The target is a DUF6894 domain-containing protein from Microvirga. Its binding site combines a helix bearing acidic and hydrophobic side chains, a neighbouring loop, and hydrophobic residues on the strands.

Target sequence: MPLFFFHIRGVRQELSRDELGLEFPDVQTVYHETFCAARDIAIELTACGRSPRGCTIEVMNAAGELVFELPFSEALDHQIHHLLRRFLQ

The binder is a nanobody, numbered sequentially along its chain rather than by an antibody scheme.

Starting sequence: QVQLQESGGGLVAAGGSLRLSCAASGNILSGAGYGWYRQAPGKERELVASINGYGTAEYADSVKGRFTISRDNAKNTVYLAMASLKPEDTAVYYCAAGALGRFVEYIEDEDLYSYWGQGTQVTVSS

Structure prediction before any mutation:
């Protein structure tokens, strides 16, 4: 399975660097995992009085190329949209 | 909110074995990473072993081949199996955890771990 590397970056600083990587079958699976991770990390940061604003997860492949990045704000906005759709129905 | 409780420390003869446990309670997320740190008197706290949210482990060179970190997600518990203990392993052992450890074991800034236990003493007699 392809190897992907997950780096978590805050505002102008690196929060964590994934040097070992993780194997996933495809980019669609990686995107789902990254979304769940961004949501979970943002929840914990907020619970601990830290702002997730400006934080992002950068996903790299084994060639060192950026596959995609996911700002925490985008992951949180999707959760708000899902909740609002349920409420408005 | 989240509390970490270490247990399993104690006095053991050199060459002996111990297993430390770190039980997490409260609202800790299942994808959190864990680390074991230790601090000997007069020394800075150092990383011993870590395990990310996917079960990938890393070890300090001084404990490789002797210590094993593992996790039981159903119990929100992390273990450190210590074998072939040496007097140099004498220290207070601390458990740390946080969501920023999801993908990576080593967090250069310890303050990035959200939760810390109070420590358990391990003493290895010669």
């Amino acid at each position: 399975m392809p190897l992907f590397f997950f780096h978590i970056r805050g505002v102008r600083q690196e929060l964590s660097r994934d040097e070992l990587g993780l194997e996933f079958p495809d980019v669609q699976t990686v995107y789902h995992e990254t979304f769940c991770a961004a949501r979970d990390i943002a929840i914990e940061l907020t619970a601990c009085g830290r702002s997730p604003r400006g934080c992002t997860i950068e996903v790299m492949n084994a060639a060192g190329e950026l596959v995609f990045e996911l700002p925490f704000s985008e992951a949180l906005d999707h959760q708000i949209h899902h909740l609002l759709r349920r409420f408005l129905q | 909110q989240v509390q970490l409780q270490e247990s399993g420390g104690g006095l053991v003869a050199a060459g002996g074995s111990l297993r430390l446990s770190c039980a997490a309670s409260g609202n800790i997320l299942s994808g959190a990473g864990y680390g074991w740190y230790r601090q000997a008197p007069g020394k800075e706290r150092e990383l011993v072993a870590s395990i990310n949210g996917y079960g990938t482990a890393e070890y300090a060179d001084s404990v490789k081949g002797r210590f094993t970190i593992s996790r039981d997600n159903a119990k929100n518990t992390v273990y450190l199996a210590m074998a072939s203990l040496k007097p140099e392993d004498t220290a207070v052992y601390y458990c740390a955890a946080g969501a920023l450890g999801r993908f990576v074991e080593y967090i250069e800034d310890e303050d990035l771990y959200s939760y810390w236990g109070q420590g358990t003493q391990v003493t290895v007699s010669s």

All structures and outcomes here are computed predictions, and none has been measured. Each step mutates the parent sequence, meaning the best design so far, and is compared with it.

## Step 1

Problem: Could Tyr54Ser weaken the interaction with the target?

Solution: Yes, it is predicted to weaken it greatly. In CDR2, Tyr54 rests against target Leu22, Phe24 and Glu33 and hydrogen-bonds to Glu33. With serine, the binder has no reliable placement. Serine keeps a hydroxyl, so the ring's bulk and reach probably matter.

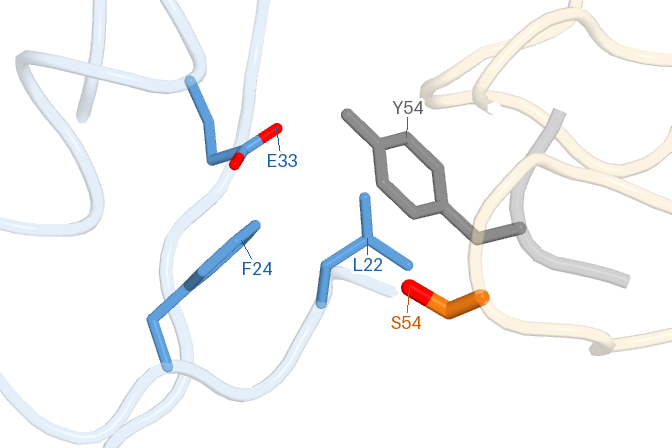
Tyr54Ser, with the old side chain gray, the new one orange, and target Leu22, Phe24 and Glu33 blue. In every panel, a dashed line is a polar contact in that particular model; a bond that most other predictions lack is treated as absent in the text.

## Step 2

Problem: Is this binder improved by Ser114Asn?

Solution: It appears not; predicted binding stays similar, and Ser114 remains. This CDR3 serine touches and hydrogen-bonds to target Glu44. Asparagine does likewise, adding a hydrogen bond to target Arg50 and contact with Cys48. New polar contacts may only repay the cost of displacing water.

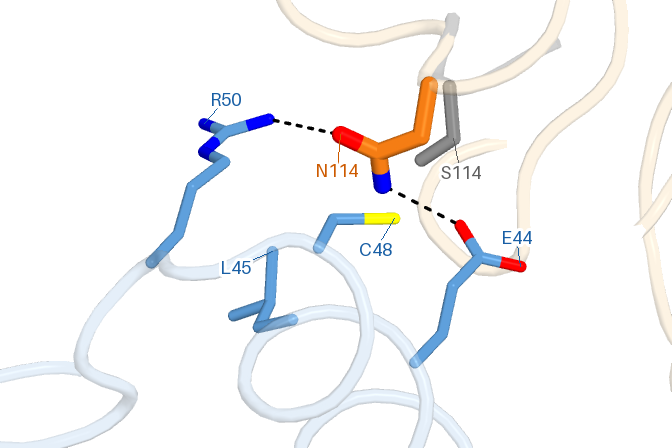
Ser114Asn beside target Glu44, Leu45, Cys48 and Arg50.

## Step 3

Problem: Is Tyr54Val/Thr56Arg bad news for binding?

Solution: Yes, predicted binding suffers badly. Val54 holds none of tyrosine's contacts with target Leu22, Phe24 and Glu33. Nearby, Thr56 only grazes target Leu20 and Leu22, whereas Arg56 hydrogen-bonds to the Gly21 backbone. Step 1 makes the missing tyrosine the likelier cause, though arginine is not tested alone.

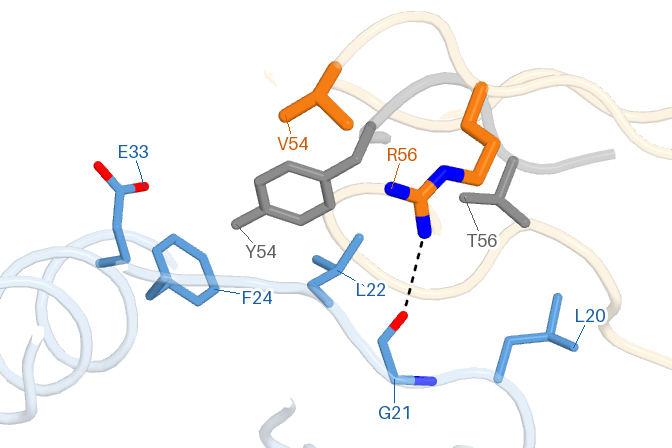
Tyr54Val/Thr56Arg with target Leu20, Gly21, Leu22, Phe24 and Glu33.

## Step 4

Problem: Could Phe103Val weaken the interaction?

Solution: Yes, a large loss is expected. Phe103 in CDR3 nestles among target Phe6, Ile8, Asp18, Leu22 and Ala37; valine reaches Phe6, Leu22 and Glu33. It probably underfills this mostly hydrophobic pocket, and contacts gained elsewhere do not compensate.

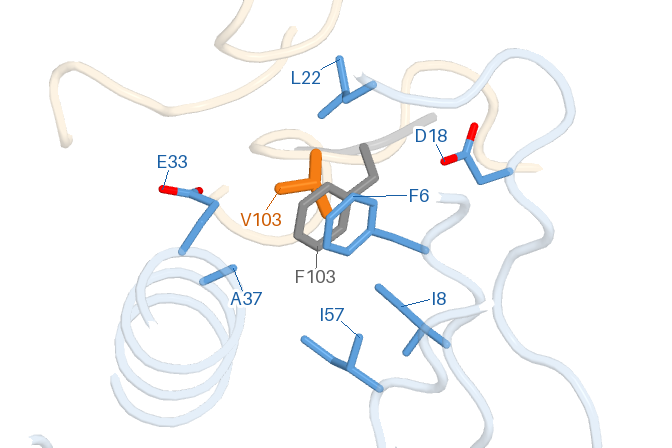
Phe103Val among target Phe6, Ile8, Asp18, Leu22, Glu33 and Ala37.

## Step 5

Problem: Does Arg102Lys/Tyr115Arg improve the binder?

Solution: It appears not; modelled binding worsens. In CDR3, Arg102 forms salt bridges with target Glu33 and Asp40, while lysine, with its narrower charged tip, bridges only to Glu33. Arg115 loses tyrosine's packing against target Glu44 and Cys48. Either loss could be responsible.

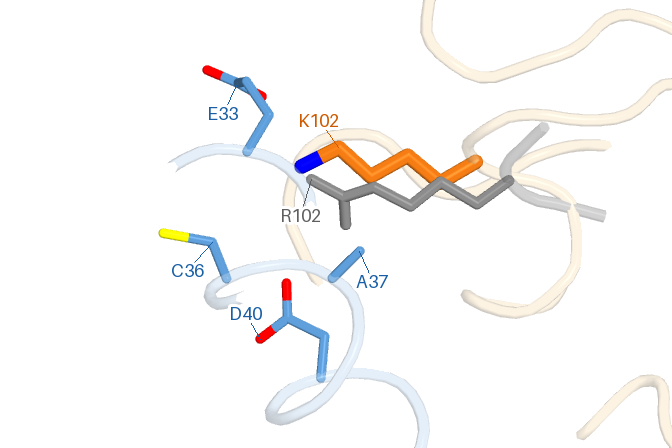
Arg102Lys facing target Glu33, Cys36, Ala37 and Asp40.

## Step 6

Problem: Does Leu100Asn/Leu112Tyr spell trouble for binding?

Solution: Yes, predicted binding falls sharply. In the parent's CDR3, Leu100 lies against target Ile8 and Ile41, and Leu112 against target Leu15. The variant yields no trustworthy complex. A polar amide or a bulkier ring may suit these greasy surfaces poorly, but the effects cannot be separated.

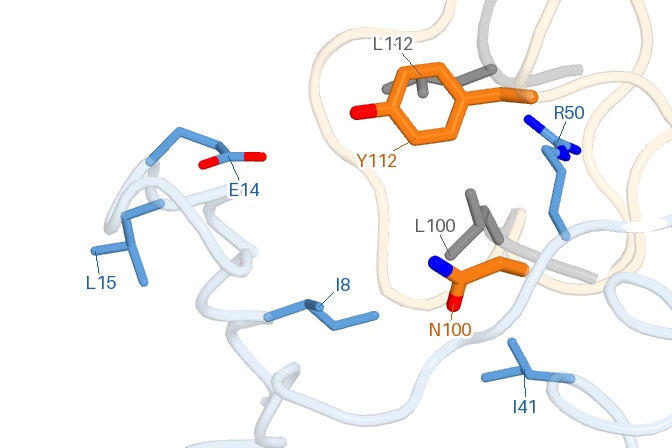
Leu100Asn/Leu112Tyr near target Ile8, Leu15 and Ile41.

## Step 7

Problem: Could Glu58Arg loosen the binder's hold?

Solution: Yes, it is predicted to weaken it. Glu58 in CDR2 leans on target Leu20, and arginine trades that contact for a salt bridge with target Glu19. The charge pair may be worth less than the packing it replaces.

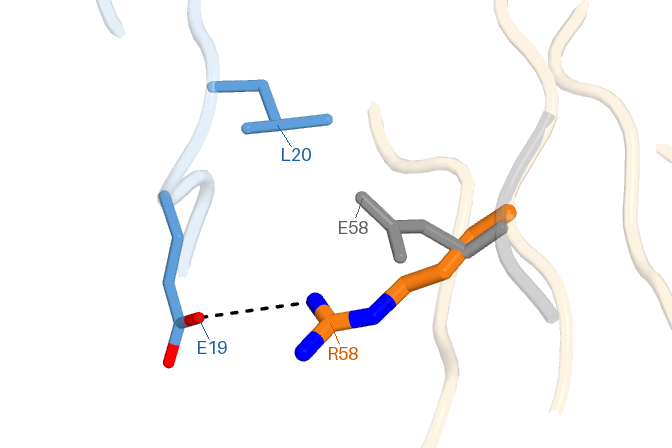
Glu58Arg beside target Glu19 and Leu20.

## Step 8

Problem: Is the binder improved by Asn52Met?

Solution: It appears not; computed binding is far worse. Asn52 in CDR2 only brushes target Leu22, yet methionine leaves the binding arrangement uncertain. The contacts do not explain so large an effect.

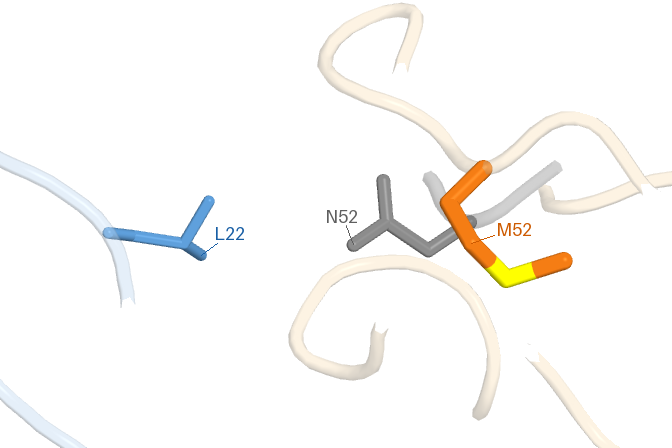
Asn52Met next to target Leu22.

## Step 9

Problem: Is Thr56Gln bad news for binding?

Solution: No, good news: predicted binding rises. Threonine hardly reaches target Leu20 and Leu22, while glutamine packs against both and hydrogen-bonds to the Gly21 backbone. Its extra length plausibly carries the amide across to the target's loop. Thr56Gln enters the parent sequence.

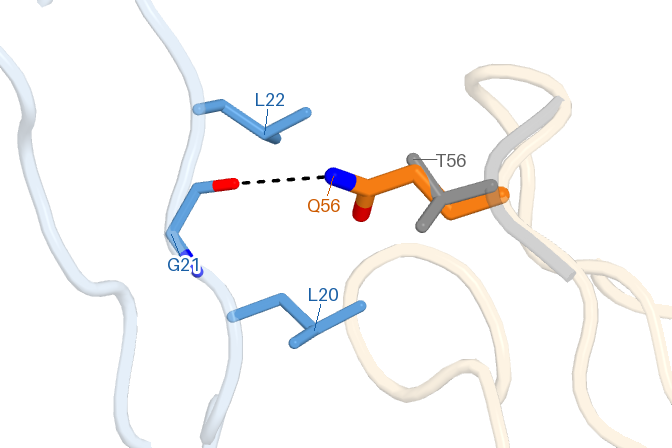
Thr56Gln with target Leu20, Gly21 and Leu22.

## Step 10

Problem: Could Leu29His weaken the interaction?

Solution: Unlikely; it is expected to stay similar. Leu29 in CDR1 sits against target Asp40. Histidine keeps that contact and adds a hydrogen bond to the same residue's backbone, without evident benefit. The parent keeps leucine.

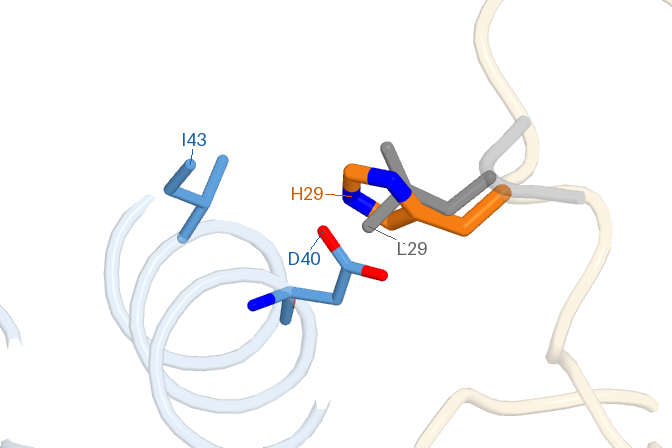
Leu29His near target Asp40 and Ile43.

## Step 11

Problem: Is this binder improved by Val104Ser/Glu105Ile?

Solution: It appears so; modelled binding strengthens. In CDR3, Val104 touches target Ser16, whereas Ser104 hydrogen-bonds to the target's Arg17 backbone. Ile105 preserves glutamate's packing against target Leu20 while removing a negative charge near target Asp18. Binder Leu100 also gains contact with target Leu15 and a backbone hydrogen bond to Ser16. Reduced repulsion and a closer fit may both contribute, and both mutations join the parent sequence.

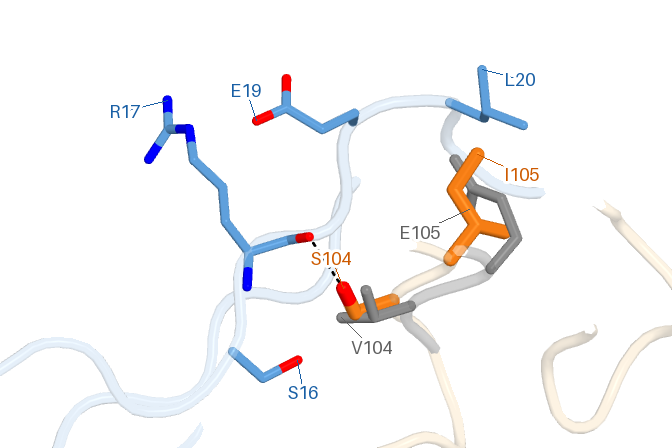
Val104Ser/Glu105Ile along target Ser16, Arg17, Glu19 and Leu20.

## Step 12

Problem: Is Phe103Lys/Ser114Arg bad news for the interface?

Solution: Yes, predicted binding suffers severely. The parent's Phe103 contacts target Phe6, Asp18, Leu22 and Ala37, and its Ser114 bonds to target Glu44. The variant cannot be positioned with confidence. Burying a charge in place of the ring is probably costly, although Arg114 may share the blame.

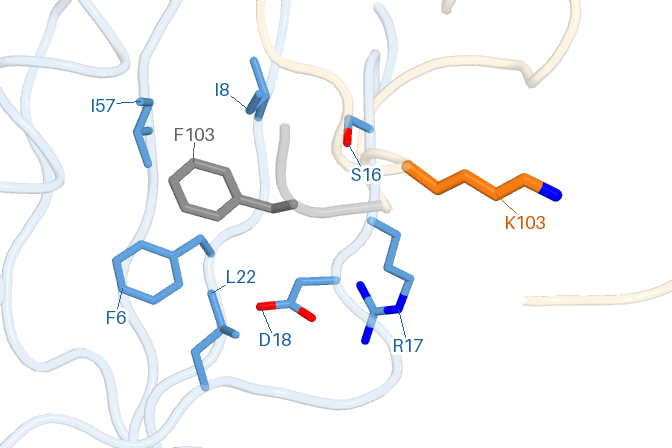
Phe103Lys laid onto the earlier design's pose, with target Phe6, Ile8, Asp18 and Leu22.

## Step 13

Problem: Could Tyr54Gln/Ala99Phe weaken the interaction?

Solution: Yes, a steep drop is predicted, and no dependable complex emerges. The parent's Tyr54 engages target Leu22 and Glu33, while Ala99 in CDR3 fits against target Ile41 and Glu44. Losing tyrosine may suffice, so whether Phe99 crowds the target's helix remains open.

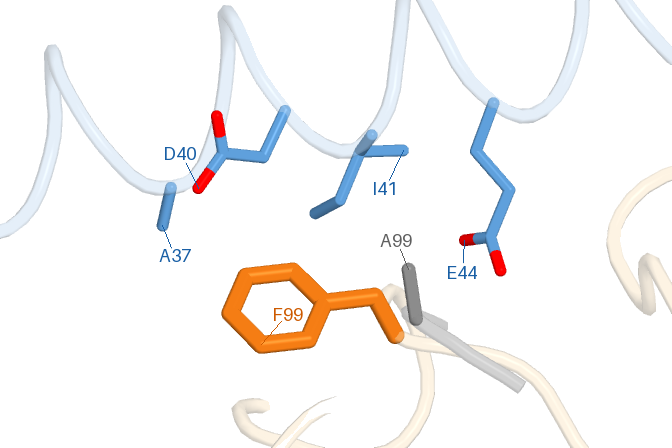
Ala99Phe beside target Ala37, Asp40, Ile41 and Glu44.

## Step 14

Problem: Does Leu29Ile/Ala99Gln improve the binder?

Solution: It appears so; predicted binding increases. Ile29 extends leucine's contact with target Asp40 to Ile43 and Glu44. Gln99 keeps alanine's packing against target Ile41 and Glu44 and its backbone hydrogen bond to Glu44, and also reaches Asp40. Binder Leu100 loses touch with target Ile41, but broader coverage of the helix seems to outweigh this. The pair is carried forward, with neither credited alone.

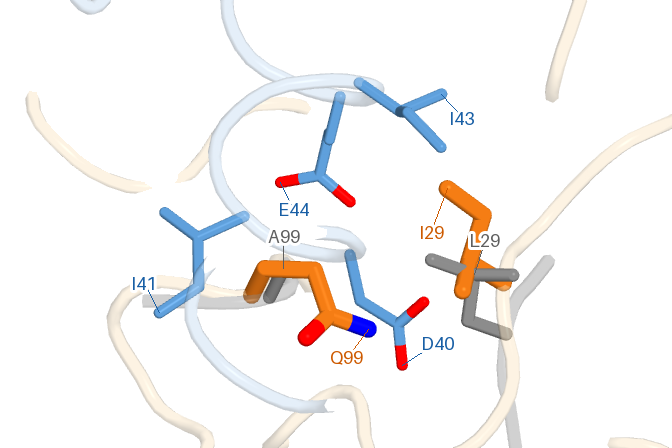
Leu29Ile/Ala99Gln with target Asp40, Ile41, Ile43 and Glu44.

## Step 15

Problem: Does Ile29Gln/Leu100Ile spell trouble for binding?

Solution: Yes, modelled binding suffers greatly. Gln29 retains target Asp40 but gives up Ile43 and Glu44. Ile100 still meets target Ile8 and Leu15, but touches Ser16 without leucine's backbone hydrogen bond. Branching closer to the backbone may disturb CDR3, though the lost helix packing could matter as much.

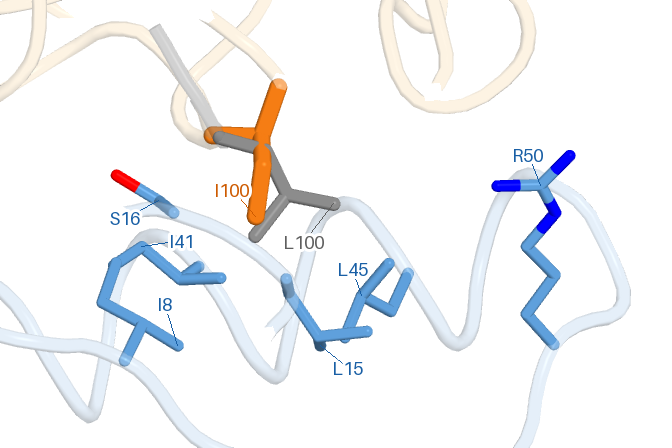
Leu100Ile among target Ile8, Leu15, Ser16 and Ile41.

## Step 16

Problem: Could Gly98Ser/Gln99Ser weaken the interaction?

Solution: Yes, weaker binding is expected. Gly98 in CDR3 scarcely meets target Glu44, and both new serines hydrogen-bond to it. However, Ser99 lacks glutamine's contact with target Asp40, and binder Ile29 loses target Ile43 and Glu44. The new bonds apparently fail to repay the lost packing.

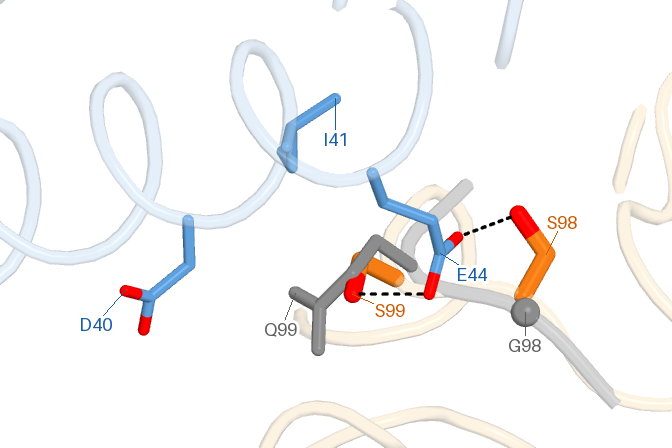
Gly98Ser/Gln99Ser facing target Asp40, Ile41 and Glu44.

## Step 17

Problem: Is this binder improved by Asp111Glu?

Solution: It appears not; predicted binding hardly changes. Either acid at this CDR3 position merely skims target Arg50, so the extra length probably has little to act on. Asp111 stays.

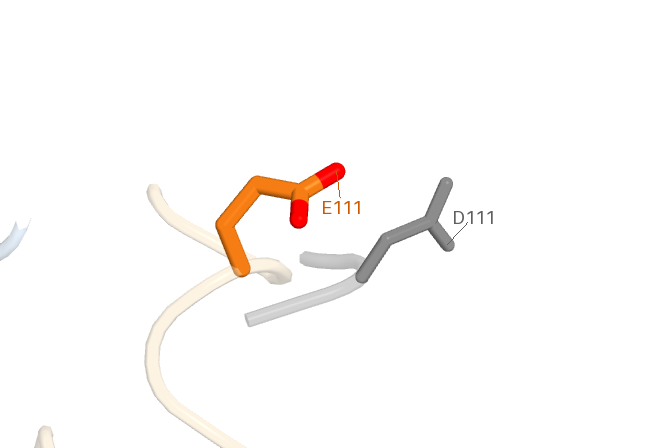
Asp111Glu, with no target residue close enough to be drawn.

## Step 18

Problem: Is Tyr54Asn/Gln56Leu bad news for binding?

Solution: Yes, computed binding suffers heavily. Tyr54's hydrogen bond to target Glu33 and Gln56's to the target's Gly21 backbone disappear, along with their packing against Leu22 and Leu20. Neither replacement makes lasting contact, and the binder shifts. Asparagine is probably too short, and leucine's side chain cannot hydrogen-bond; their separate costs are unknown.

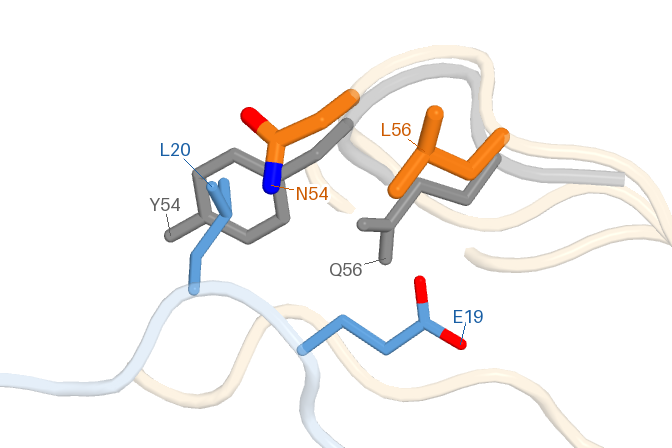
Tyr54Asn/Gln56Leu near target Glu19 and Leu20, with the old binder laid onto the new pose.

## What the target wants

The best design is the parent sequence from step 14, carrying Leu29Ile/Thr56Gln/Ala99Gln/Val104Ser/Glu105Ile. It is predicted to bind far better than the start, with a confidently modelled interface.

Final sequence: QVQLQESGGGLVAAGGSLRLSCAASGNIISGAGYGWYRQAPGKERELVASINGYGQAEYADSVKGRFTISRDNAKNTVYLAMASLKPEDTAVYYCAAGQLGRFSIYIEDEDLYSYWGQGTQVTVSS

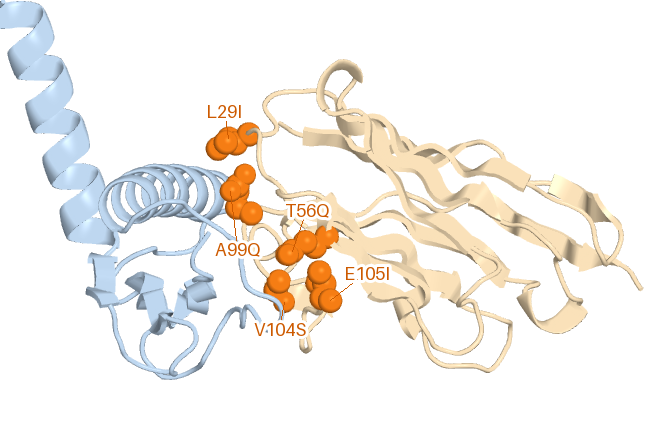
The final complex, with the target pale blue, the binder pale orange, and side chains that differ from the start as orange spheres.

The predictions favor aromatic anchors at binder positions 54 and 103: tyrosine to span target Leu22 and Glu33, and phenylalanine to fill the pocket by target Phe6, Leu22 and Ala37. Single mutations support both, as well as glutamine at 56, long and polar enough to reach the target's Gly21 backbone.

Other preferences rest on paired mutations and are less certain. Along the target's loop, the predictions favor leucines at binder positions 100 and 112, a small hydrogen-bonding residue at 104 and an uncharged, hydrophobic one at 105. Along the helix, they favor binder Ile29, Gln99 and Tyr115 for packing, with Arg102 pairing with target Asp40.

They argue against shrinking the anchors, placing methionine at 52, or trading packing for a new salt bridge or hydrogen bond. An added polar contact does not by itself improve predicted binding; the favored changes also bring more packing against the target.